An antibody Fv against a halobacterial dodecin

The binder covers a patch of a dodecin domain-containing protein from Halobacteria, made up of the N-terminal strand, one end of the helix and the C-terminal stretch. Small hydrophobic side chains lie there among lysines.

Target sequence: MTVVKIIKVLGTSGESFDHAAQEAVHEASQTVEDIHGIEVEDQTATVEDGEIVEYKSTVEVAFPVKHGEE

Starting design: VH: EVQLLESGGGLVQPGGSLRLSCAASGFIDNILEEGWVRQAPGKGLEWVSSIDVFSGETYYADSVKGRFTISRDNSKNTLYLQMNSLRAEDTAVYYCAKLSLDGGSLLLDYWGQGTLVTVSS VL: DIQMTQSPSSLSASVGDRVTITCRASQYIDSVLNWYQQKPGKAPKLLIYSASTLESGVPSRFSGSGSGTDFTLTISSLQPEDFATYYCQQALSSPWTFGQGTKVEIK

In silico complex, binder last:
């Protein structure tokens, strides 16, 4: 059985919540190998003059932790 | 290679405030979490607060919630701990430390030298 | 939170002795367990990560073993520079939790 580590990752986008979630995964993947999936925890947006100007998605990312044996 | 340097400690009366800083001498690309660990005189290591690198979410030990605030300034590569309403039991050496992910392993391999905070009347 | 319990709290030993320190986690942590050495006035120094992997530059007289909840740090032949306090620490979840420490003193 593989133990997994969970981290929270914030992504932002000028386009959409989906794109913000994708940015979060891309950012985490720079450091974390073997991301198996995400869970969207929160989505917020900044509104100015009746328009959404920034989308934010906070996702939980799960990845396996390796054993120390080698 | 990369060094962490704490500053801002000192002597303060109960109820007072201090702001600790931890400046990093360079960029580290595999950090998941940054935080503060303290050690009271003659005692062991105690986690105080940390911040997730990827989300900016902050966490606090129950003993400091509502009094301490952790933050980062990415442009200065510096971690902060704002300590308000200080108590005698907050007297300790405060270390900054970073949790790295290296080859799939999780380790606290970056530590500062510590800065002493003394809270006494 | 995951509690870490070290044993013993202190021990006295002579140069050349074999020293064994144990650490127990309150929950299953696989092998996500680190060991640190701390000398007075200094920050903790990483010795072993992932239960058994030596950090670069750490002498081979240090070794670690264990998985799940029970872990051991062994110093096979104690040297003068090894008189220090040793901590275990779980790295699986926040908050980072440490054992209470084991002080190794000159007999």
């Amino acid at each position: 059985m593989t133990v997994v580590k969970i981290i929270k990752v914030l992504g932002t986008s000028g386009e959409s919540f989906d794109h913000a979630a994708q940015e979060a995964v891309h950012e985490a993947s720079q450091t974390v190998e073997d991301i198996h999936g995400i869970e969207v925890e929160d989505q917020t947006a900044t509104v100015e003059d009746g328009e959404i100007v920034e989308y934010k998605s906070t996702v939980e990312v799960a990845f396996p932790v390796k054993h120390g044996e080698e | 290679e990369v060094q962490l340097l704490e500053s801002g400690g000192g002597l303060v009366q109960p109820g007072g405030s201090l702001r600790l800083s931890c400046a990093a001498s360079g960029f580290i690309d595999n950090i998941l979490e940054e935080g503060w660990v303290r050690q009271a005189p003659g005692k062991g290591l105690e986690w105080v607060s940390s911040i997730d690198v990827f989300s900016g979410e902050t966490y606090y030990a129950d003993s400091v919630k509502g009094r301490f605030t952790i933050s980062r300034d990415n442009s200065k590569n510096t971690l902060y701990l704002q300590m308000n309403s200080l108590r005698a039991e907050d007297t300790a050496v405060y270390y900054c430390a970073k949790l790295s992910l290296d080859g799939g392993s999780l380790l606290l391999d970056y530590w500062g030298q510590g800065t002493l905070v003394t809270v006494s009347s | 939170d995951i509690q870490m319990t070290q044993s013993p709290s202190s021990l006295s030993a002579s140069v050349g002795d074999r020293v064994t320190i144990t650490c127990r986690a309150s929950q299953y942590i696989d092998s996500v367990l680190n060991w640190y050495q701390q000398k007075p006035g200094k920050a903790p120094k990483l010795l072993i990560y992932s239960a058994s992997t030596l950090e670069s530059g750490v002498p081979s007289r240090f070794s670690g073993s264990g998985s799940g909840t029970d872990f051991t740090l062994t110093i096979s032949s104690l040297q003068p520079e090894d008189f220090a306090t040793y901590y275990c620490q779980q790295a699986l979840s926040s908050p980072w939790t440490f054992g209470q420490g084991t002080k190794v003193e000159i007999k």

All structures and outcomes here are computed predictions, and none comes from an assay. Residues are numbered sequentially along each chain, without an antibody numbering scheme. H: and L: mark the binder's heavy and light chains, and unprefixed residues belong to the target. Each variant is made from and compared with the baseline, the best design so far.

1. Q: How do L:p.Tyr28Lys in CDR-L1 and L:p.Ser50Tyr in CDR-L2 affect the starting design? A: Predicted affinity falls. L:Tyr28 rests against Val3 in the baseline, while L:Ser50 grazes Lys66 and Gly68. The variant has no reliable pose, so lost hydrophobic contact and crowding by the new ring are only possible causes.

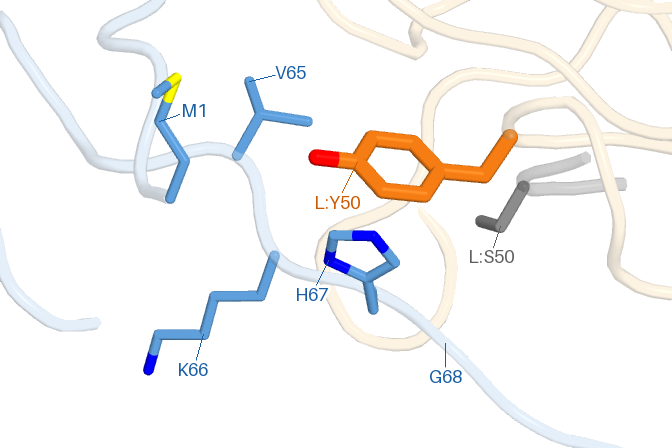
L:p.Ser50Tyr near Val65, Lys66, His67 and Gly68, with the old side chain gray, the new one orange and target residues blue. Only one of the repeated predictions is pictured each time, with dashes for its possible hydrogen bonds; the description keeps to bonds found in a majority of the models.

2. Q: What follows from H:p.Phe54Ser in CDR-H2 with H:p.Leu101Ser in CDR-H3? A: Predicted binding is weaker. H:Phe54 lies against Ile7, Val9, Glu27, Ala28 and Thr31, between strand and helix, and H:Leu101 covers Val32 and Phe63. The new pose is uncertain, but small polar serines would probably leave both largely nonpolar patches exposed.

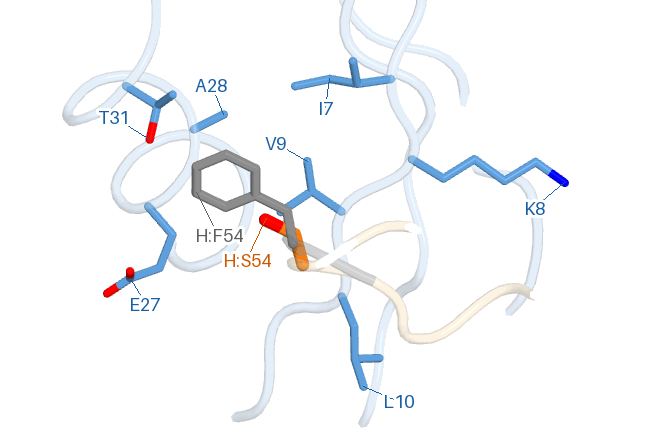
H:p.Phe54Ser with Ile7, Val9, Glu27, Ala28 and Thr31.

3. Q: What about H:p.Leu32Ile in CDR-H1 with L:p.Ser52Gln in CDR-L2? A: Predicted affinity is about level. H:Leu32 only brushes Ile7, Thr31 and Phe63, as L:Ser52 does Gly68 and Glu69. Both mutations preserve polarity at marginal contacts, which may explain the tolerance, though the variant cannot be placed reliably.

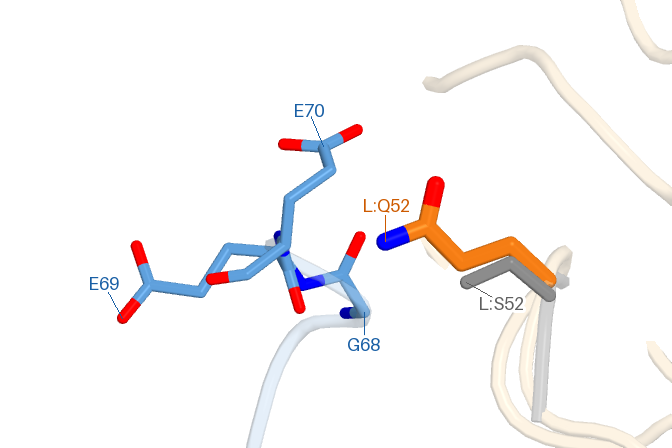
L:p.Ser52Gln near Gly68, Glu69 and Glu70.

4. Q: How does H:p.Leu106Glu in CDR-H3 fare with L:p.Leu92Thr in CDR-L3? A: The variant underperforms in silico. H:Leu106 sits against Lys5 and Val65, while L:Leu92 touches Val3 and hydrogen-bonds to Lys5 through its backbone. No dependable pose emerges, but the loss of nonpolar surface may outweigh any attraction between glutamate and Lys5.

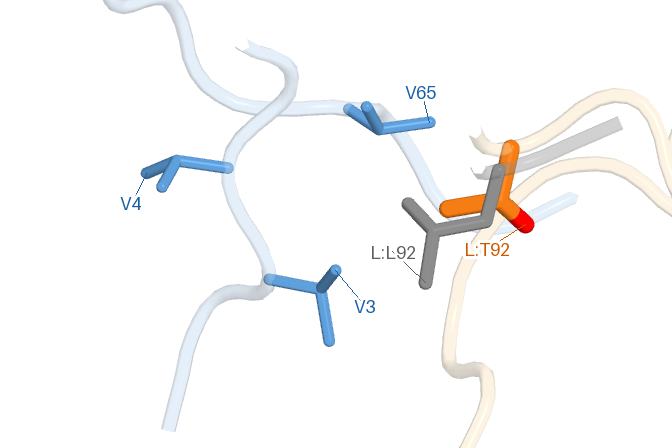
L:p.Leu92Thr near Val3, Val4 and Val65, with the variant laid onto the baseline pose.

5. Q: What happens with H:p.Gly103Ser and H:p.Ser105Asp, both in CDR-H3? A: Predicted binding is essentially unchanged. H:Ser103 skims Lys66 as the glycine does, and H:Asp105 newly comes near that lysine without forming a salt bridge. Elsewhere, L:Asp30 settles against His67 while H:Leu106 loses Val65, changes that may offset each other.

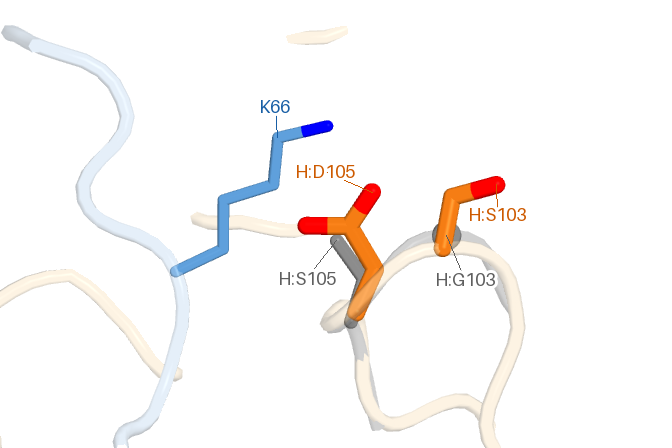
H:p.Gly103Ser and H:p.Ser105Asp beside Lys66.

6. Q: What comes of H:p.Tyr59Pro in CDR-H2 with H:p.Gly104Tyr in CDR-H3? A: The variant is predicted to bind worse. H:Tyr59 hardly meets Lys8, but H:Gly104 forms a backbone-to-backbone hydrogen bond with Lys66. A bulky side chain might hinder that approach, or proline might distort CDR-H2. The pose is too uncertain to tell.

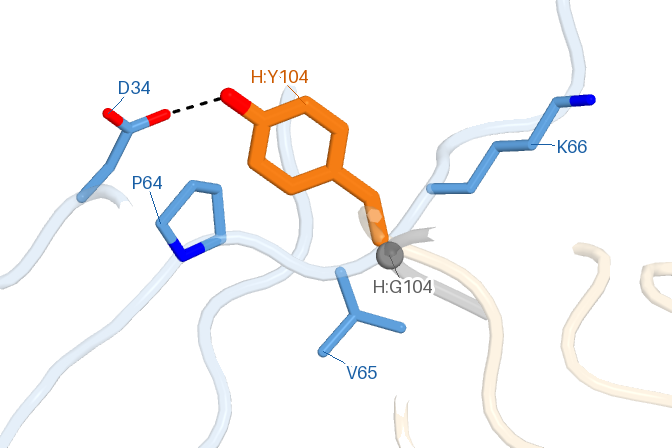
H:p.Gly104Tyr near Asp34, Pro64, Val65 and Lys66.

7. Q: How does H:p.Glu57Asp in CDR-H2 perform with H:p.Leu106Gly? A: It scores below the baseline in the prediction. H:Glu57 lies along Lys8 and forms a salt bridge with it. Aspartate keeps the charge but may lack the reach, and glycine has no side chain to offer Lys5 and Val65. Without a trustworthy pose, both explanations are inferences.

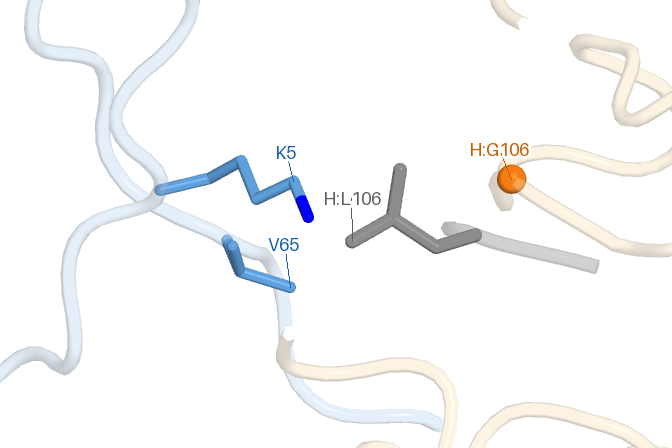
H:p.Leu106Gly near Lys5 and Val65, with the variant superposed on the baseline pose.

8. Q: What is the effect of H:p.Asp52Glu in CDR-H2 with L:p.Ser94Thr in CDR-L3? A: Predicted affinity rises sharply, and this variant becomes the baseline. H:Asp52 scarcely reaches Lys8, whereas the longer glutamate hydrogen-bonds to its backbone, as H:Ser55 now does too. L:Thr94, like the serine, only grazes Lys5. The contacts suggest a better hold on the target's strand, although neither mutation is tested alone.

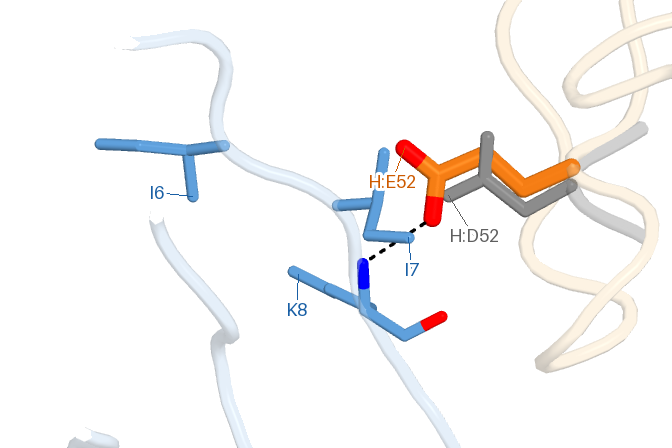
H:p.Asp52Glu beside Ile6, Ile7 and Lys8.

9. Q: How does H:p.Leu101Phe fare with L:p.Asp30Trp in CDR-L1? A: Predicted binding is weaker. H:Phe101 retains the leucine's partners, Val32 and Phe63. L:Trp30 still meets Val3 but lacks the aspartate's hydrogen bond to His67. Although L:Ser31 gains contact with His67, L:Val32 loses Val65 and H:Ser55 loses its bond to the Lys8 backbone. These losses plausibly account for the decline.

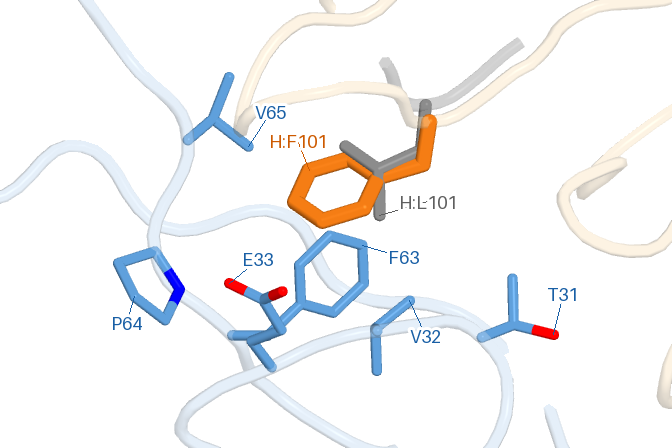
H:p.Leu101Phe with Thr31, Val32, Phe63 and Val65.

10. Q: What results from H:p.Leu32Phe with L:p.Ser31Lys in CDR-L1? A: The variant underperforms badly in silico. H:Leu32 lightly borders Ile7, Thr31, Val32 and Phe63, where a ring may not fit. Replacing L:Ser31 may also cost its hydrogen bond to the Gly68 backbone. The new arrangement remains unresolved.

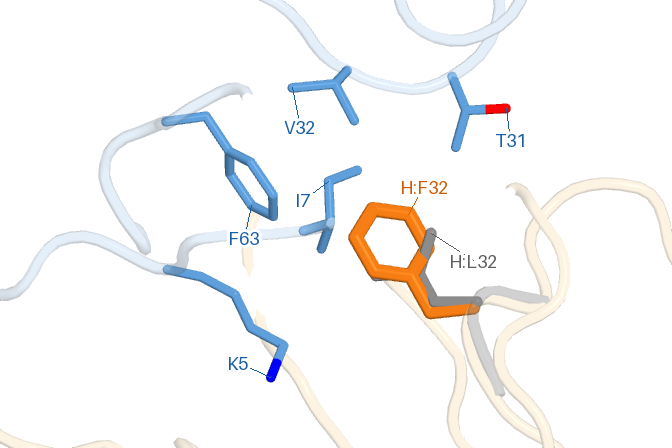
H:p.Leu32Phe near Ile7, Thr31, Val32 and Phe63.

11. Q: What about H:p.Leu101Trp with H:p.Leu106Ser? A: Predicted affinity falls steeply, and no reliable pose is found. Tryptophan may be too large for the leucine's place on Val32 and Phe63, while serine is probably too small and polar to cover Lys5 and Val65.

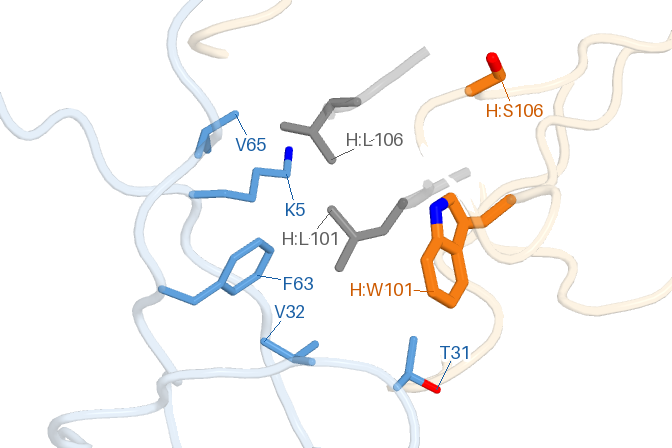
H:p.Leu101Trp and H:p.Leu106Ser near Lys5, Val32, Phe63 and Val65, with the variant laid onto the baseline pose.

12. Q: How does H:p.Leu101Phe perform with L:p.Asp30Leu? A: The variant is predicted to bind far worse, with an uncertain pose. Leucine could suit Val3, but its side chain cannot hydrogen-bond to His67. Only L:30 differs from variant 9, so leucine appears even less suitable there than tryptophan. The phenylalanine's own effect remains unknown.

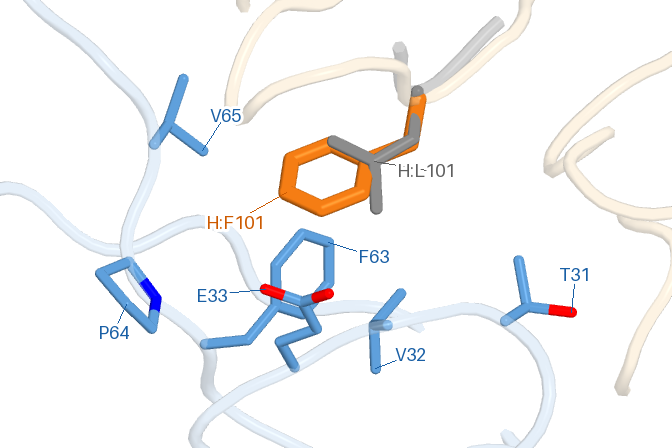
H:p.Leu101Phe near Val32, Phe63, Pro64 and Val65.

13. Q: What follows from H:p.Phe54Tyr with L:p.Asp30Glu? A: It scores about even with the baseline in the prediction and is not adopted. H:Tyr54 keeps Val9, Glu27 and the backbone bond with Leu10, but trades nonpolar contact with Ala28 and Thr31 for a hydrogen bond to Thr31. L:Glu30 keeps Val3 and the His67 bond, adding contact with Thr2 and His67 and a bond to the Val3 backbone. H:Leu101 also reaches Thr31. The added contacts bring no evident net gain.

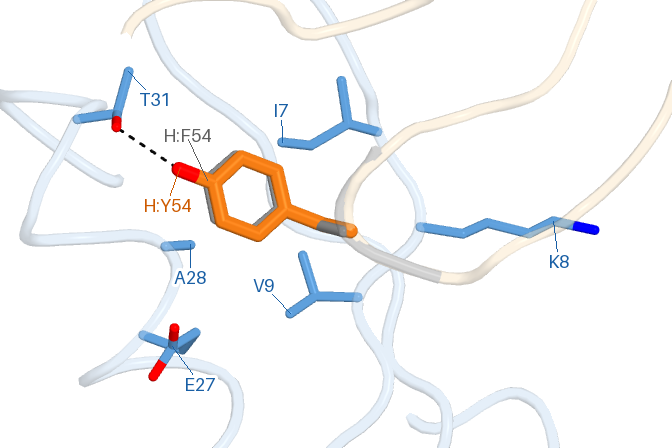
H:p.Phe54Tyr with Val9, Glu27, Ala28 and Thr31.

14. Q: What happens with H:p.Asn30Phe in CDR-H1 and H:p.Leu99Ser in CDR-H3? A: Predicted binding is much weaker. H:Asn30 merely brushes Thr31, as H:Leu99 does Lys5, and the variant has no dependable pose. Such faint contacts do not explain the drop, though these residues might support the loops' shapes.

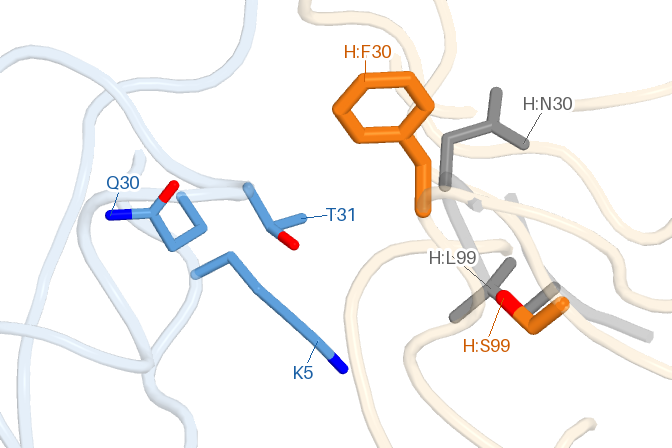
H:p.Asn30Phe and H:p.Leu99Ser near Lys5, Gln30 and Thr31.

15. Q: How do H:p.Glu57Val and H:p.Tyr59Arg fare together? A: Predicted affinity falls. Valine gives up the salt bridge and hardly meets Lys8, while H:Arg59 lacks even the tyrosine's faint contact. H:Ser55 loses Val9 and its bond to the Lys8 backbone, though H:Leu101 gains Thr31. Removing an acid and adding a base probably makes CDR-H2 a poorer match for the lysine.

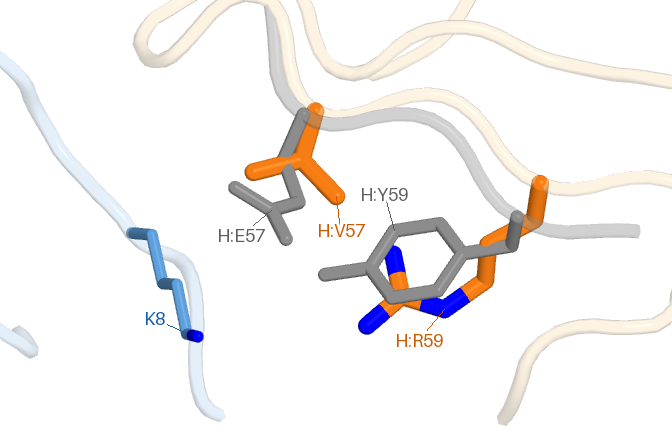
H:p.Glu57Val and H:p.Tyr59Arg beside Lys8.

16. Q: What comes of H:p.Leu32Gln with H:p.Leu106Ile? A: The variant scores far below the baseline in silico and cannot be placed reliably. Glutamine would bring a polar amide near Ile7, Val32 and Phe63. Isoleucine stays hydrophobic, but its branching may fit Lys5 and Val65 less well. Either could be responsible.

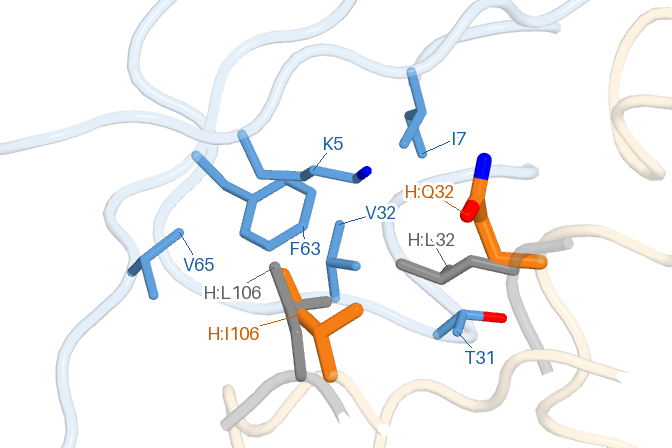
H:p.Leu32Gln and H:p.Leu106Ile near Lys5, Ile7, Val32, Phe63 and Val65.

17. Q: How does H:p.Phe54Met perform with H:p.Leu101Phe? A: It outperforms the baseline in silico and replaces it. Flexible H:Met54 keeps Val9, Glu27, Ala28, Thr31 and the Leu10 backbone bond, and reaches Ile7, which H:Phe54 no longer does after variant 8. H:Phe101 covers Val32 and Phe63, as the leucine does. Neither mutation is isolated, but the result suggests that the L:Asp30 replacements contribute to the setbacks in variants 9 and 12.

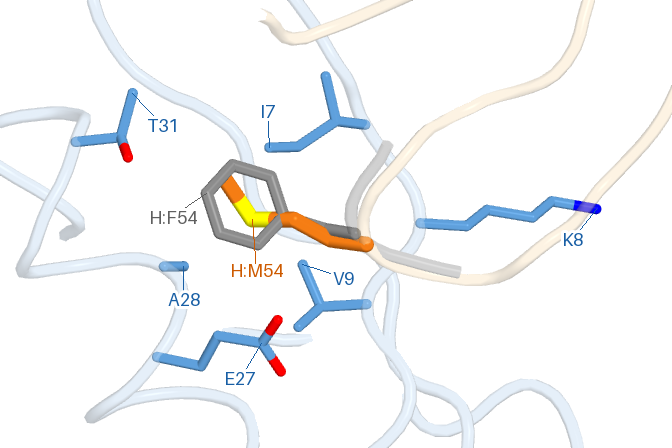
H:p.Phe54Met with Ile7, Val9, Glu27, Ala28 and Thr31.

18. Q: What is the effect of H:p.Leu32Asp with L:p.Tyr28Met? A: Predicted affinity falls sharply, and the pose is unresolved. H:Leu32 now rests against Ile7, an unlikely home for a charge. L:Tyr28 touches Val3 and hydrogen-bonds to the Met1 backbone, a bond that methionine probably cannot reproduce.

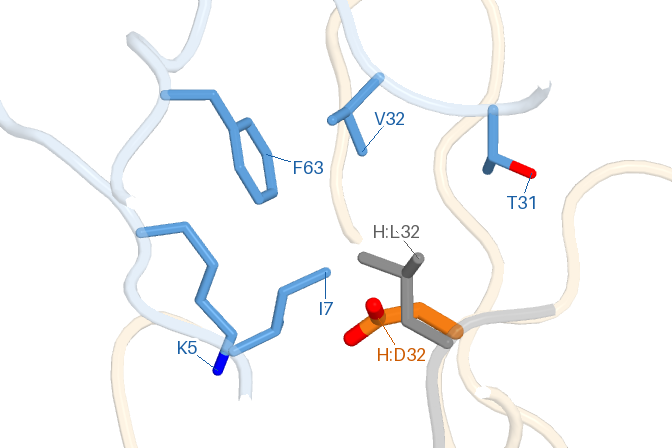
H:p.Leu32Asp near Ile7, Thr31, Val32 and Phe63, with the variant superposed on the baseline pose.

The best design is variant 17, carrying H:p.Asp52Glu, H:p.Phe54Met, H:p.Leu101Phe and L:p.Ser94Thr. It is predicted to bind far better than the start, and its modelled interface is moderately confident.

Final design: VH: EVQLLESGGGLVQPGGSLRLSCAASGFIDNILEEGWVRQAPGKGLEWVSSIEVMSGETYYADSVKGRFTISRDNSKNTLYLQMNSLRAEDTAVYYCAKLSFDGGSLLLDYWGQGTLVTVSS VL: DIQMTQSPSSLSASVGDRVTITCRASQYIDSVLNWYQQKPGKAPKLLIYSASTLESGVPSRFSGSGSGTDFTLTISSLQPEDFATYYCQQALSTPWTFGQGTKVEIK

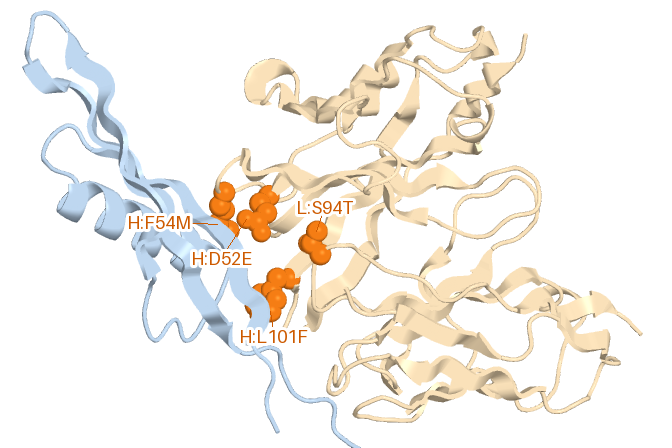
The final complex, with the target pale blue, the binder pale orange and side chains that differ from the start as orange spheres.

What does this target want from a binder? Since every variant pairs mutations, preferences at single positions are inferences. The predictions favor a sizeable hydrophobic side chain at H:54 between strand and helix, and another at H:101 over Val32 and Phe63, with methionine and phenylalanine the best pair tried. They also favor an aliphatic residue at H:32 beside Ile7, and leucine at H:106 against Lys5 and Val65.

Around Lys8, they favor glutamates at H:52 and H:57, for a hydrogen bond to its backbone and a salt bridge respectively, supported by H:Ser55. Glycine suits H:104, where the backbone pairs with Lys66. On the light chain, they favor an acid at L:30 for His67, L:Tyr28 and L:Leu92 around Val3, and the retained L:Val32 against Val65.

The changes to avoid, on these predictions, are small polar or charged residues at the hydrophobic contacts, rings at H:32 and H:104, tryptophan at H:101, hydrophobic replacements at L:30, and loss of the acid's charge or reach at H:57.